Substitutions in a nanobody designed against a mycobacterial DUF732 protein

The target is a DUF732 domain-containing protein from Mycobacteriaceae, possibly a single domain of it: MNWILRTAALAGVASMALLCGPPAHADDASYIAALDANGVFRSGPPNARLSAGHRFCNQLRSGATVDQVVDAYARRPSFGGPSMVDDLTVNLRPVIDIAQHELCPDTLT

The starting binder is a nanobody (VHH): EVQLVESGGGVVQPGGSLRLSCAASGFDIDDYVDYWYRQAAGIERELIAAISFSGKTQYVDSVKGRFTISRDNSENTMYLQMNSLRAEDTGLYYCATADIWDIVDGTAYWGQGTLVTVSS

Co-folded model of the target and the binder:
Amino acid sequence: MNWILRTAALAGVASMALLCGPPAHADDASYIAALDANGVFRSGPPNARLSAGHRFCNQLRSGATVDQVVDAYARRPSFGGPSMVDDLTVNLRPVIDIAQHELCPDTLT
Amino acid sequence: EVQLVESGGGVVQPGGSLRLSCAASGFDIDDYVDYWYRQAAGIERELIAAISFSGKTQYVDSVKGRFTISRDNSENTMYLQMNSLRAEDTGLYYCATADIWDIVDGTAYWGQGTLVTVSS
Repeated sequence: MNWILRTAALAGVASMALLCGPPAHADDASYIAALDANGVFRSGPPNARLSAGHRFCNQLRSGATVDQVVDAYARRPSFGGPSMVDDLTVNLRPVIDIAQHELCPDTLT
Repeated sequence: EVQLVESGGGVVQPGGSLRLSCAASGFDIDDYVDYWYRQAAGIERELIAAISFSGKTQYVDSVKGRFTISRDNSENTMYLQMNSLRAEDTGLYYCATADIWDIVDGTAYWGQGTLVTVSS
């Protein structure tokens, strides 16, 4: 008698397949997951990591090259000096690459 | 949460030595650029030493050869070894740290400061 009225609401299939067109859906979750998989980027608040990624994407969409973006940050000697520039550059490039692949693939050539 | 606690400040005679410590918690110190600043009375804080992600160091000319920044990743602590101290080294010494996200934002985490007094 109690089998009646057990209706699984048949959730319509989400139309996710149709949303995979260009530009590819980079999203915040896949960006954070890629950073987490890269150990040096796992610390830091999630909102700061997202904000930096979107900032890089905005700079690239505005016509800056990756080298120009890296150079702009590496030349900010707020907490260091000339000997810090190369080390910041080496650490910043992988973050920008992850942001391009996950947040703004339209900026890849 | 990220916290920095300085220690090792005190009174020392000219020509003496002190070792400052900055214990970090809530993060791995090797993911950060680490700094020592000092502030004399009535003057803005000045950067005096830095150690990069890869361990490269930089000093202002006034301390070069006398001061050494280092860190011990196993203790999550950075140090400032200060030798050949002079009266003009008197001031409040701060450690500071910034990861790549802080650098992009132009921010840092700061300790409370430890006082160094060089007087006879």

The site is largely helical. Binder CDR2 lies against target S83, M84, D87, L88 and N91, and CDR1 meets target F79. From CDR3, W101 sits among target L35, F41, R49, A52 and V95, V104 rests on target R55, F56 and Y73, and D105 forms a salt bridge with target R55. Numbering is sequential along each chain and follows no antibody scheme. All structures, and all effects on binding, are computed rather than measured.

The first mutant carries G106→N in CDR3, where glycine only grazes target R76 and F79. With this substitution, predicted binding improves over the start. N106 hydrogen bonds to target S78, while binder A108 loses its packing against target F79. The amide probably helps by reaching a polar partner that glycine cannot, and it is carried forward.

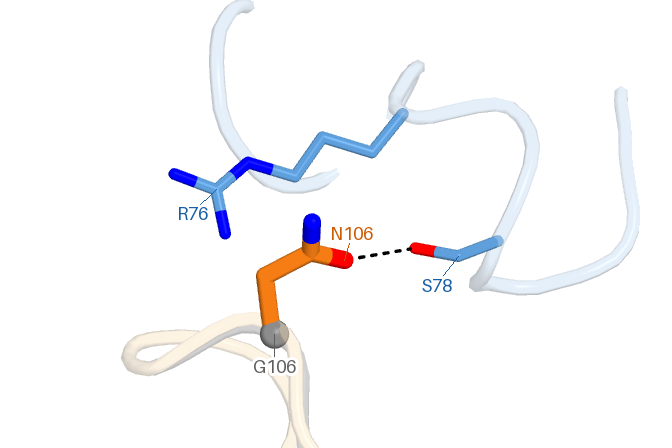
Binder G106→N beside target R76 and S78, with the old residue in gray, the new one in orange and the target's residues in blue. Here and below, any dashes link polar atoms that lie close in one sampled model; the text follows the consensus of the predictions, so the two can differ.

In CDR2, S54→I replaces a serine that hydrogen bonds to target D87 through both backbone and hydroxyl. Against the best design so far, the mutant is predicted to be worse. Isoleucine keeps the backbone bond but lays hydrocarbon against the aspartate, and binder Q58 loses a bond to the backbone of target S83. Depriving the carboxylate of a donor is the likely cost, and serine stays.

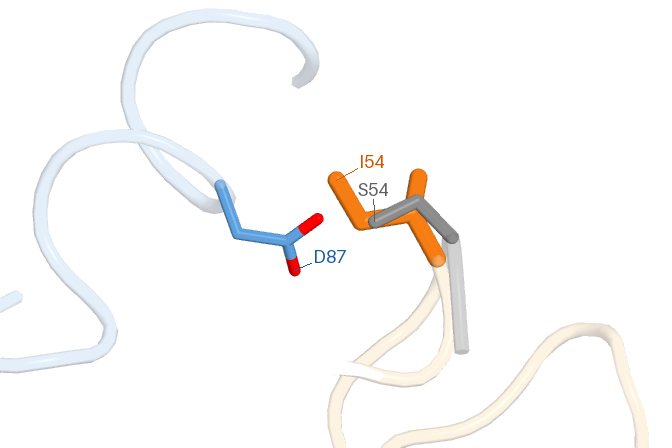
Binder S54→I beside target D87.

F53→L alters the adjacent phenylalanine, which contacts target F79, D87 and N91 and bonds to that aspartate through its backbone. For this target, the substitution is computed to be strongly unfavorable. No reliable complex emerges, so new contacts cannot be assigned. Leucine may lack the broad, flat surface that the ring presents to the helix.

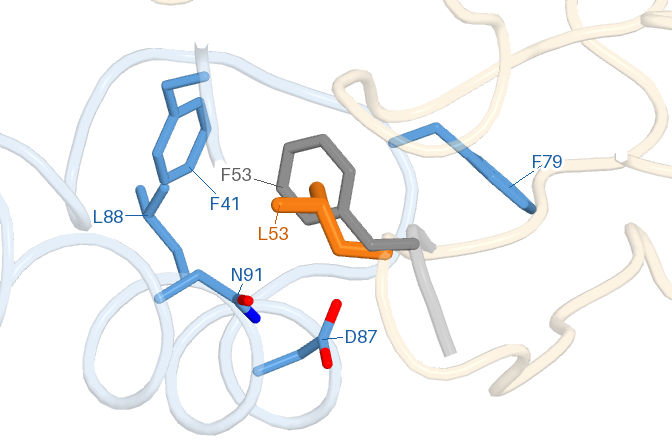
Binder F53→L among target F41, F79, D87, L88 and N91.

D30→S and D34→L in CDR1 come together with D102→L in CDR3, replacing aspartates that have no lasting contact with the target. Here, predicted binding improves. S30 and L34 remain uninvolved, L102 brushes target F79, and binder I100 loses contact with target N91 and L92. These contacts do not explain the gain. Shedding negative charge may help, but no single substitution can be credited, and all three are carried forward.

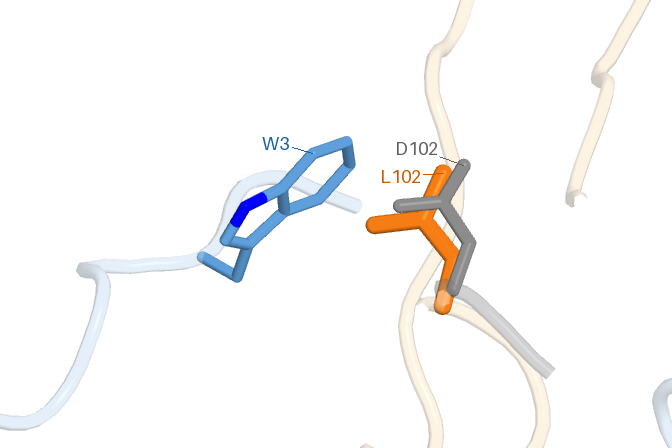
Binder D102→L with target W3.

I103→V shortens a CDR3 residue that lies against target F79 and L88 and bonds through its backbone to target R76. Relative to the best design so far, modelled binding is worse. Valine keeps the bond and the F79 contact but no longer reaches L88, suggesting that isoleucine's extra carbon usefully fills hydrophobic space.

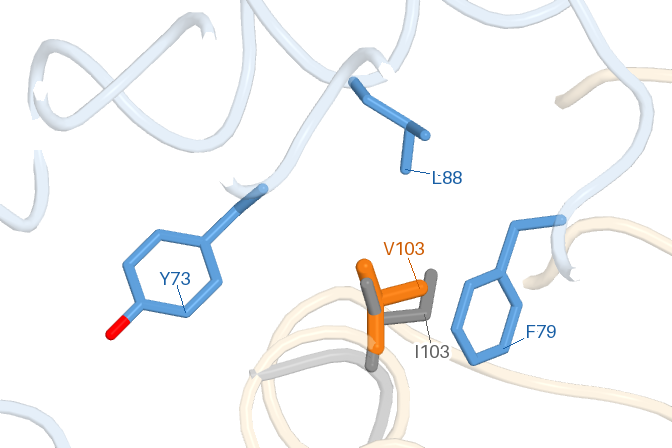
Binder I103→V among target Y73, F79 and L88.

Another CDR3 mutant combines I103→L, T107→N and A108→V. The isoleucine spans target F79 and L88, whereas the threonine and alanine only skim F79. The combination is predicted to be strongly unfavorable. The binder cannot be placed with confidence, and although disturbed packing around target F79 is plausible, this mutant cannot separate the three effects.

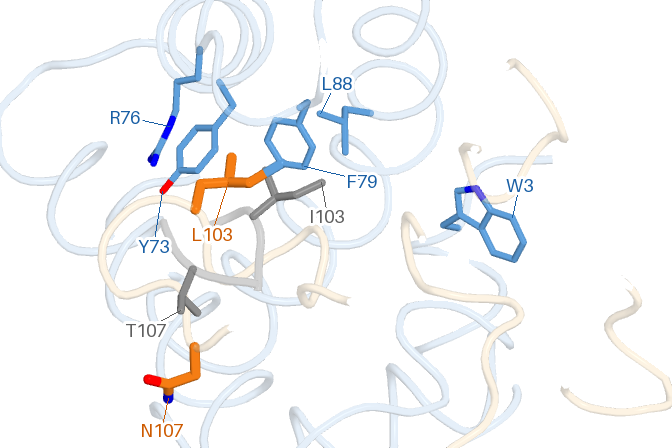
Binder I103→L and T107→N with target Y73, R76, F79 and L88.

S54→T and K56→L in CDR2 accompany W101→Y in CDR3. The serine bonds to target D87, the lysine forms salt bridges with target D86 and D87, and the tryptophan occupies the pocket lined by target L35, F41, R49, A52 and V95. With these substitutions, predicted binding suffers. T54 keeps a side-chain bond to D87 but loses the backbone one, and L56 touches D87 without pairing its charge. Y101 bonds to the backbone of target F41 and gains target A48, but gives up L35 and A52, while binder V104 releases target R55. A less completely filled pocket and the missing salt bridges could both contribute.

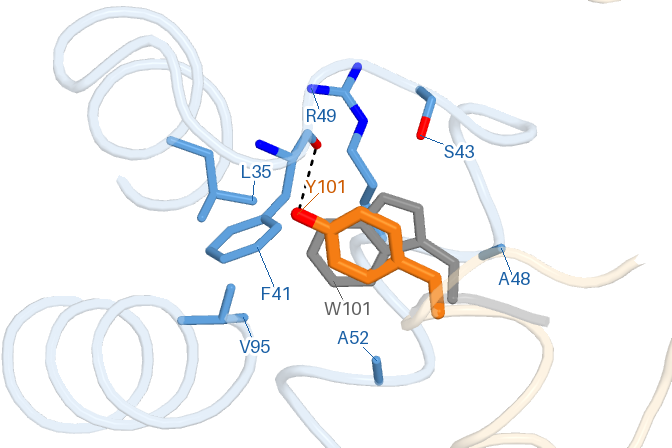
Binder W101→Y among target L35, F41, A48, R49, A52 and V95.

S54→H, N106→Y and T107→V replace, respectively, a hydrogen-bond partner of target D87, a residue resting on target R76 and one at the edge of target F79. Compared with the best design so far, the mutant is computed to be far worse. It yields no dependable bound structure. The two new rings may crowd places suited to small polar groups, though neither is tested alone.

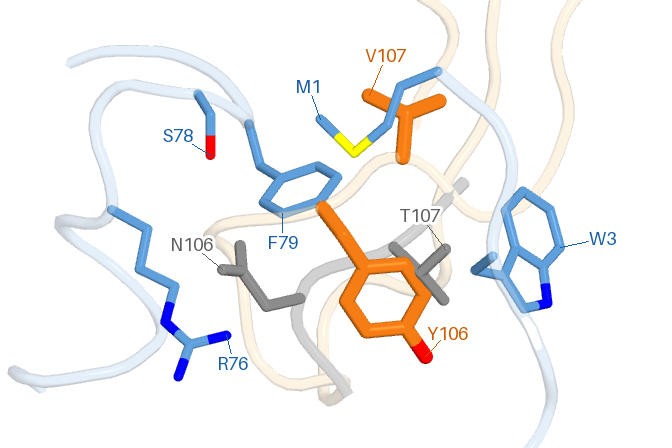
Binder N106→Y and T107→V, laid onto the earlier design's pose, near target R76, S78 and F79.

L102→V changes a CDR3 leucine that makes only glancing contact with target F79. The predicted effect is strongly unfavorable, and the binding geometry becomes uncertain. So slight a contact does not account for the loss. Valine branches next to the backbone and might distort the loop between binder W101 and I103.

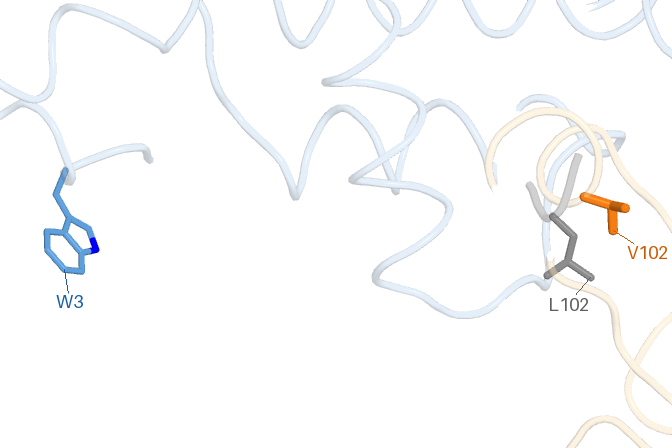
Binder L102→V with target W3.

D31→W, F53→Q and W101→R alter all three CDRs. The aspartate grazes target R42 and S43, the phenylalanine lies on target D87, L88 and N91, and the tryptophan fills its pocket. Predicted binding suffers greatly, and no trustworthy complex is obtained. Arginine would bring charge into a largely hydrophobic pocket beside target R49, and glutamine would remove a packing ring, so either could be responsible.

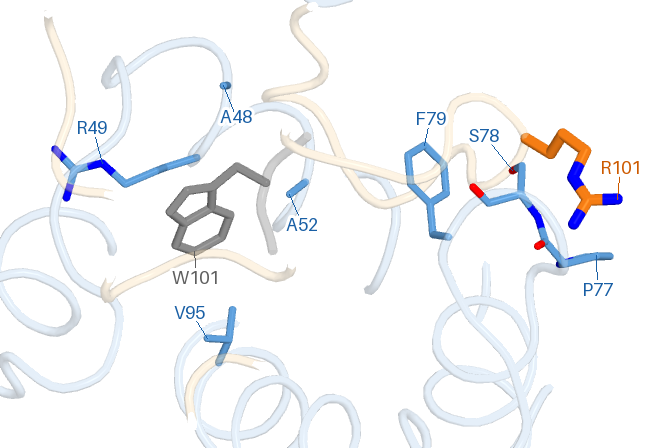
Binder W101→R, laid onto the earlier design's pose, near target A48, R49, A52 and V95.

I103→L, N106→D and A108→L all fall in CDR3, where the isoleucine contacts target F79 and L88, the asparagine leans on target R76 and the alanine brushes F79. Set against the best design so far, this mutant is predicted to be far worse. Its placement is unresolved, and so is the cause. Any attraction between the new aspartate and target R76 appears insufficient to rescue the combination.

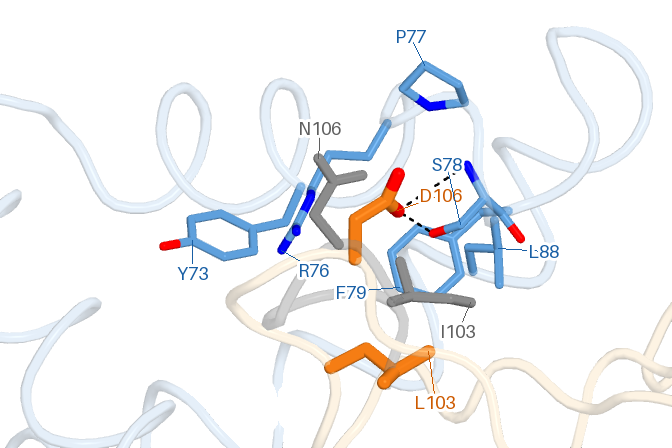
Binder I103→L and N106→D with target R76, S78, F79 and L88.

F53→R puts a positive charge in place of the CDR2 ring that covers target D87, L88 and N91. For this target, the change is modelled as strongly unfavorable. R53 forms a salt bridge and a backbone bond with D87, but binder S54 and K56 lose their bonds to it, and the ring's packing is gone. Arginine seems to displace the aspartate's existing partners, so a new salt bridge need not be a net gain.

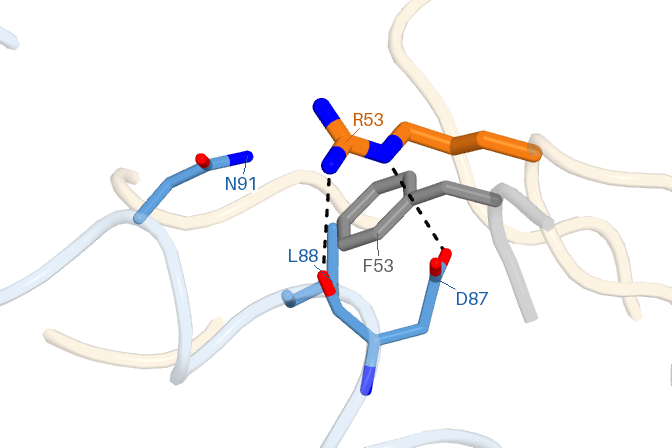
Binder F53→R beside target D87, L88 and N91.

T107→E introduces an acid where the CDR3 threonine lightly touches target F79. With this substitution, predicted binding suffers. Glutamate makes the same marginal contact and binder I100 gains one with target N91, which leaves the loss unexplained. Added negative charge may be unwelcome in this loop.

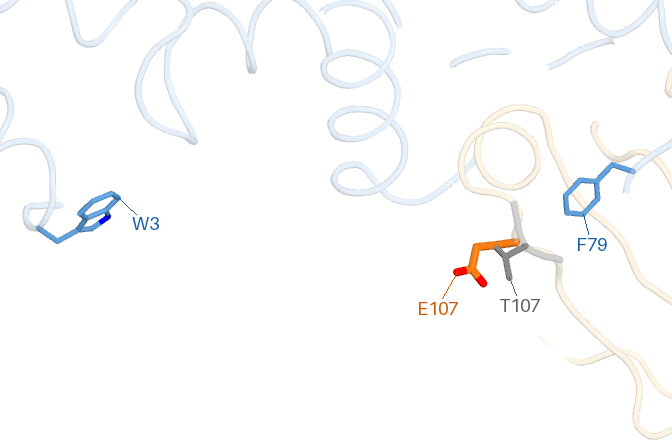
Binder T107→E with target W3 and F79.

A108→L, on its own, enlarges a CDR3 alanine at the fringe of target F79. The mutant and the best design so far are predicted to be about equivalent. Binder L108 and N106 both now pack against F79, but the added contact may be too peripheral to matter. Alanine is retained.

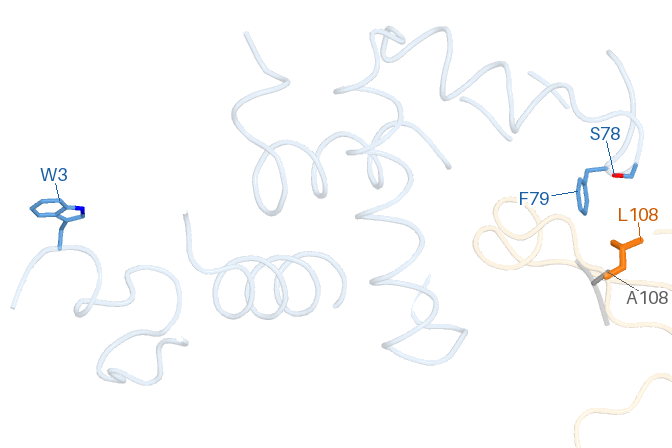
Binder A108→L with target W3, S78 and F79.

I103→L, taken alone, moves the branch point of the side chain that bridges target F79 and L88. The computed effect is unfavorable. Leucine keeps L88 and the backbone bond to target R76 but leaves F79. Although binder I100 gains target N91 and L92, binder Y35 loses its bond to the F79 backbone, and binder A50 and S52 lose packing on target M84 and D87, respectively. Shape here appears to influence how the other loops settle. The loss is smaller than in either triple mutant containing this substitution, so the accompanying changes probably added to those losses.

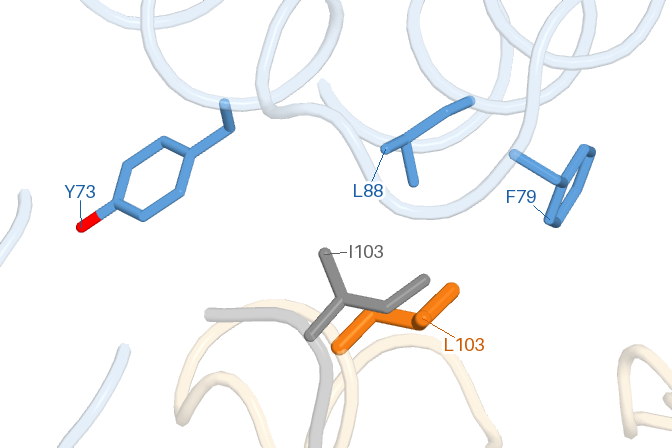
Binder I103→L among target Y73, F79 and L88.

Y35→M in CDR1 is combined with F53→Y and S54→N in CDR2. The original tyrosine packs against target F79 and bonds to its backbone, the phenylalanine covers target D87, L88 and N91, and the serine bonds to D87. Predicted binding suffers severely. M35 touches target F79 and G80 without the hydrogen bond, Y53 retains only N91, and N54 keeps only a side-chain bond to D87. Binder K56 and T57 also lose their links to target D87 and S83, respectively. The decline probably reflects this accumulated erosion, with no one substitution isolated.

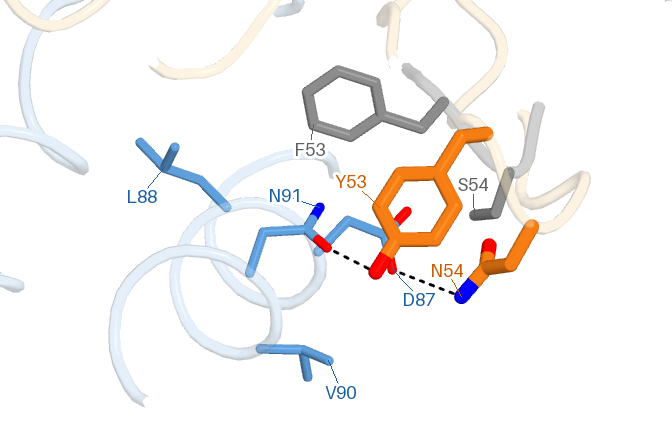
Binder F53→Y and S54→N beside target D87, L88, V90 and N91.

T107→N, by itself, exchanges the threonine that skims target F79 for another neutral polar residue. Against the best design so far, predicted binding is essentially equivalent. Asparagine makes no persistent target contact, and binder L47 loses touch with target G80. The contrast with glutamate suggests that charge matters more here than contact does. Threonine stays.

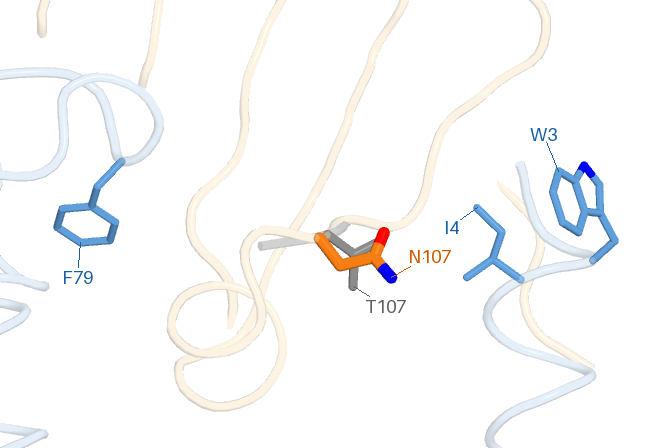
Binder T107→N with target W3, I4 and F79.

A108→G removes the methyl group from a residue that only just meets target F79. The substitution is predicted to be strongly unfavorable, with no well-defined complex. Since leucine is tolerated here, an exact fit is an unlikely explanation. Glycine's flexibility may instead loosen the base of CDR3.

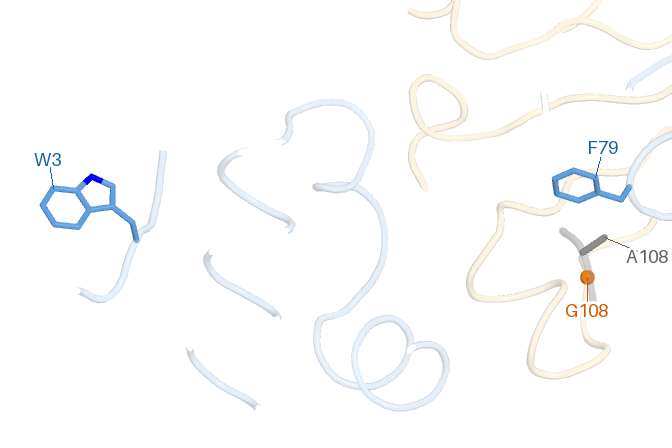
Binder A108→G with target W3 and F79.

V33→L lengthens a CDR1 side chain that scarcely reaches target F79, M84 and L88. With this substitution, predicted binding improves. Leucine packs against F79 and M84, and binder Q58 gains contact with target G80, while binder L47 leaves G80 and binder I103 leaves F79. The longer side chain probably closes a gap over this hydrophobic patch, and it is kept.

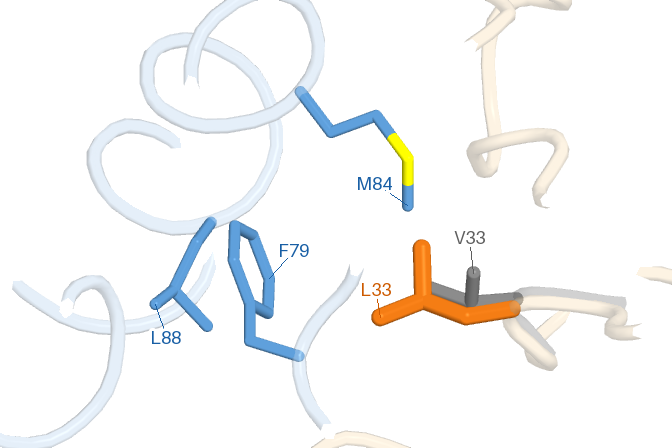
Binder V33→L among target F79, M84 and L88.

The best design overall carries D30→S, V33→L, D34→L, D102→L and G106→N. Its interface is modelled with confidence, and it is predicted to bind far better than the start. Its sequence is: EVQLVESGGGVVQPGGSLRLSCAASGFDISDYLLYWYRQAAGIERELIAAISFSGKTQYVDSVKGRFTISRDNSENTMYLQMNSLRAEDTGLYYCATADIWLIVDNTAYWGQGTLVTVSS

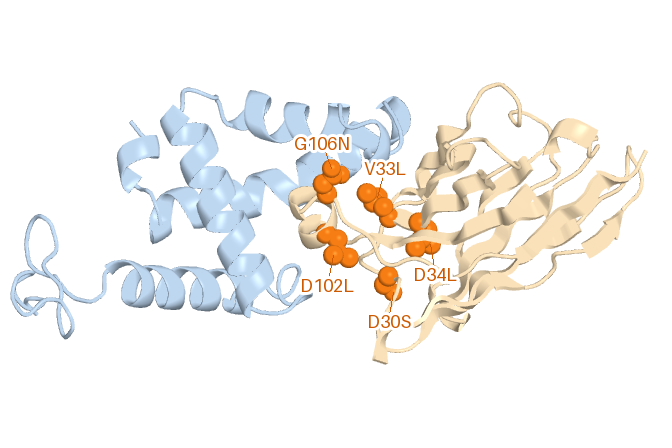
The whole final complex, with the target in pale blue, the binder in pale orange and the side chains that differ from the start as orange spheres.

The predictions favor a binder that covers target F79, M84 and L88 with well-fitted hydrophobic side chains, namely leucine at 33 and isoleucine at 103, alongside a Y35 that also bonds to the target backbone. Around target D87 they favor phenylalanine at binder position 53, flanked by the small hydroxyl donors S52 and S54. In CDR3, W101 fills the pocket between target L35, F41 and V95, although its replacements are tested only in combination. N106 supplies a neutral amide for target S78. Binder V104 and D105 hold the region around target R55, and binder T57 and Q58 bond to target S83, but these positions are not varied.

The predictions disfavor leucine or arginine at binder position 53, a hydrophobic replacement at 54, and even close relatives of isoleucine at 103. Residues with little target contact also matter: leucine is preferred to valine at 102, a neutral residue to glutamate at 107, and alanine or leucine to glycine at 108. Taken together, the results suggest avoiding surplus acidic residues at the rim of the interface and changes that could reshape or loosen CDR3.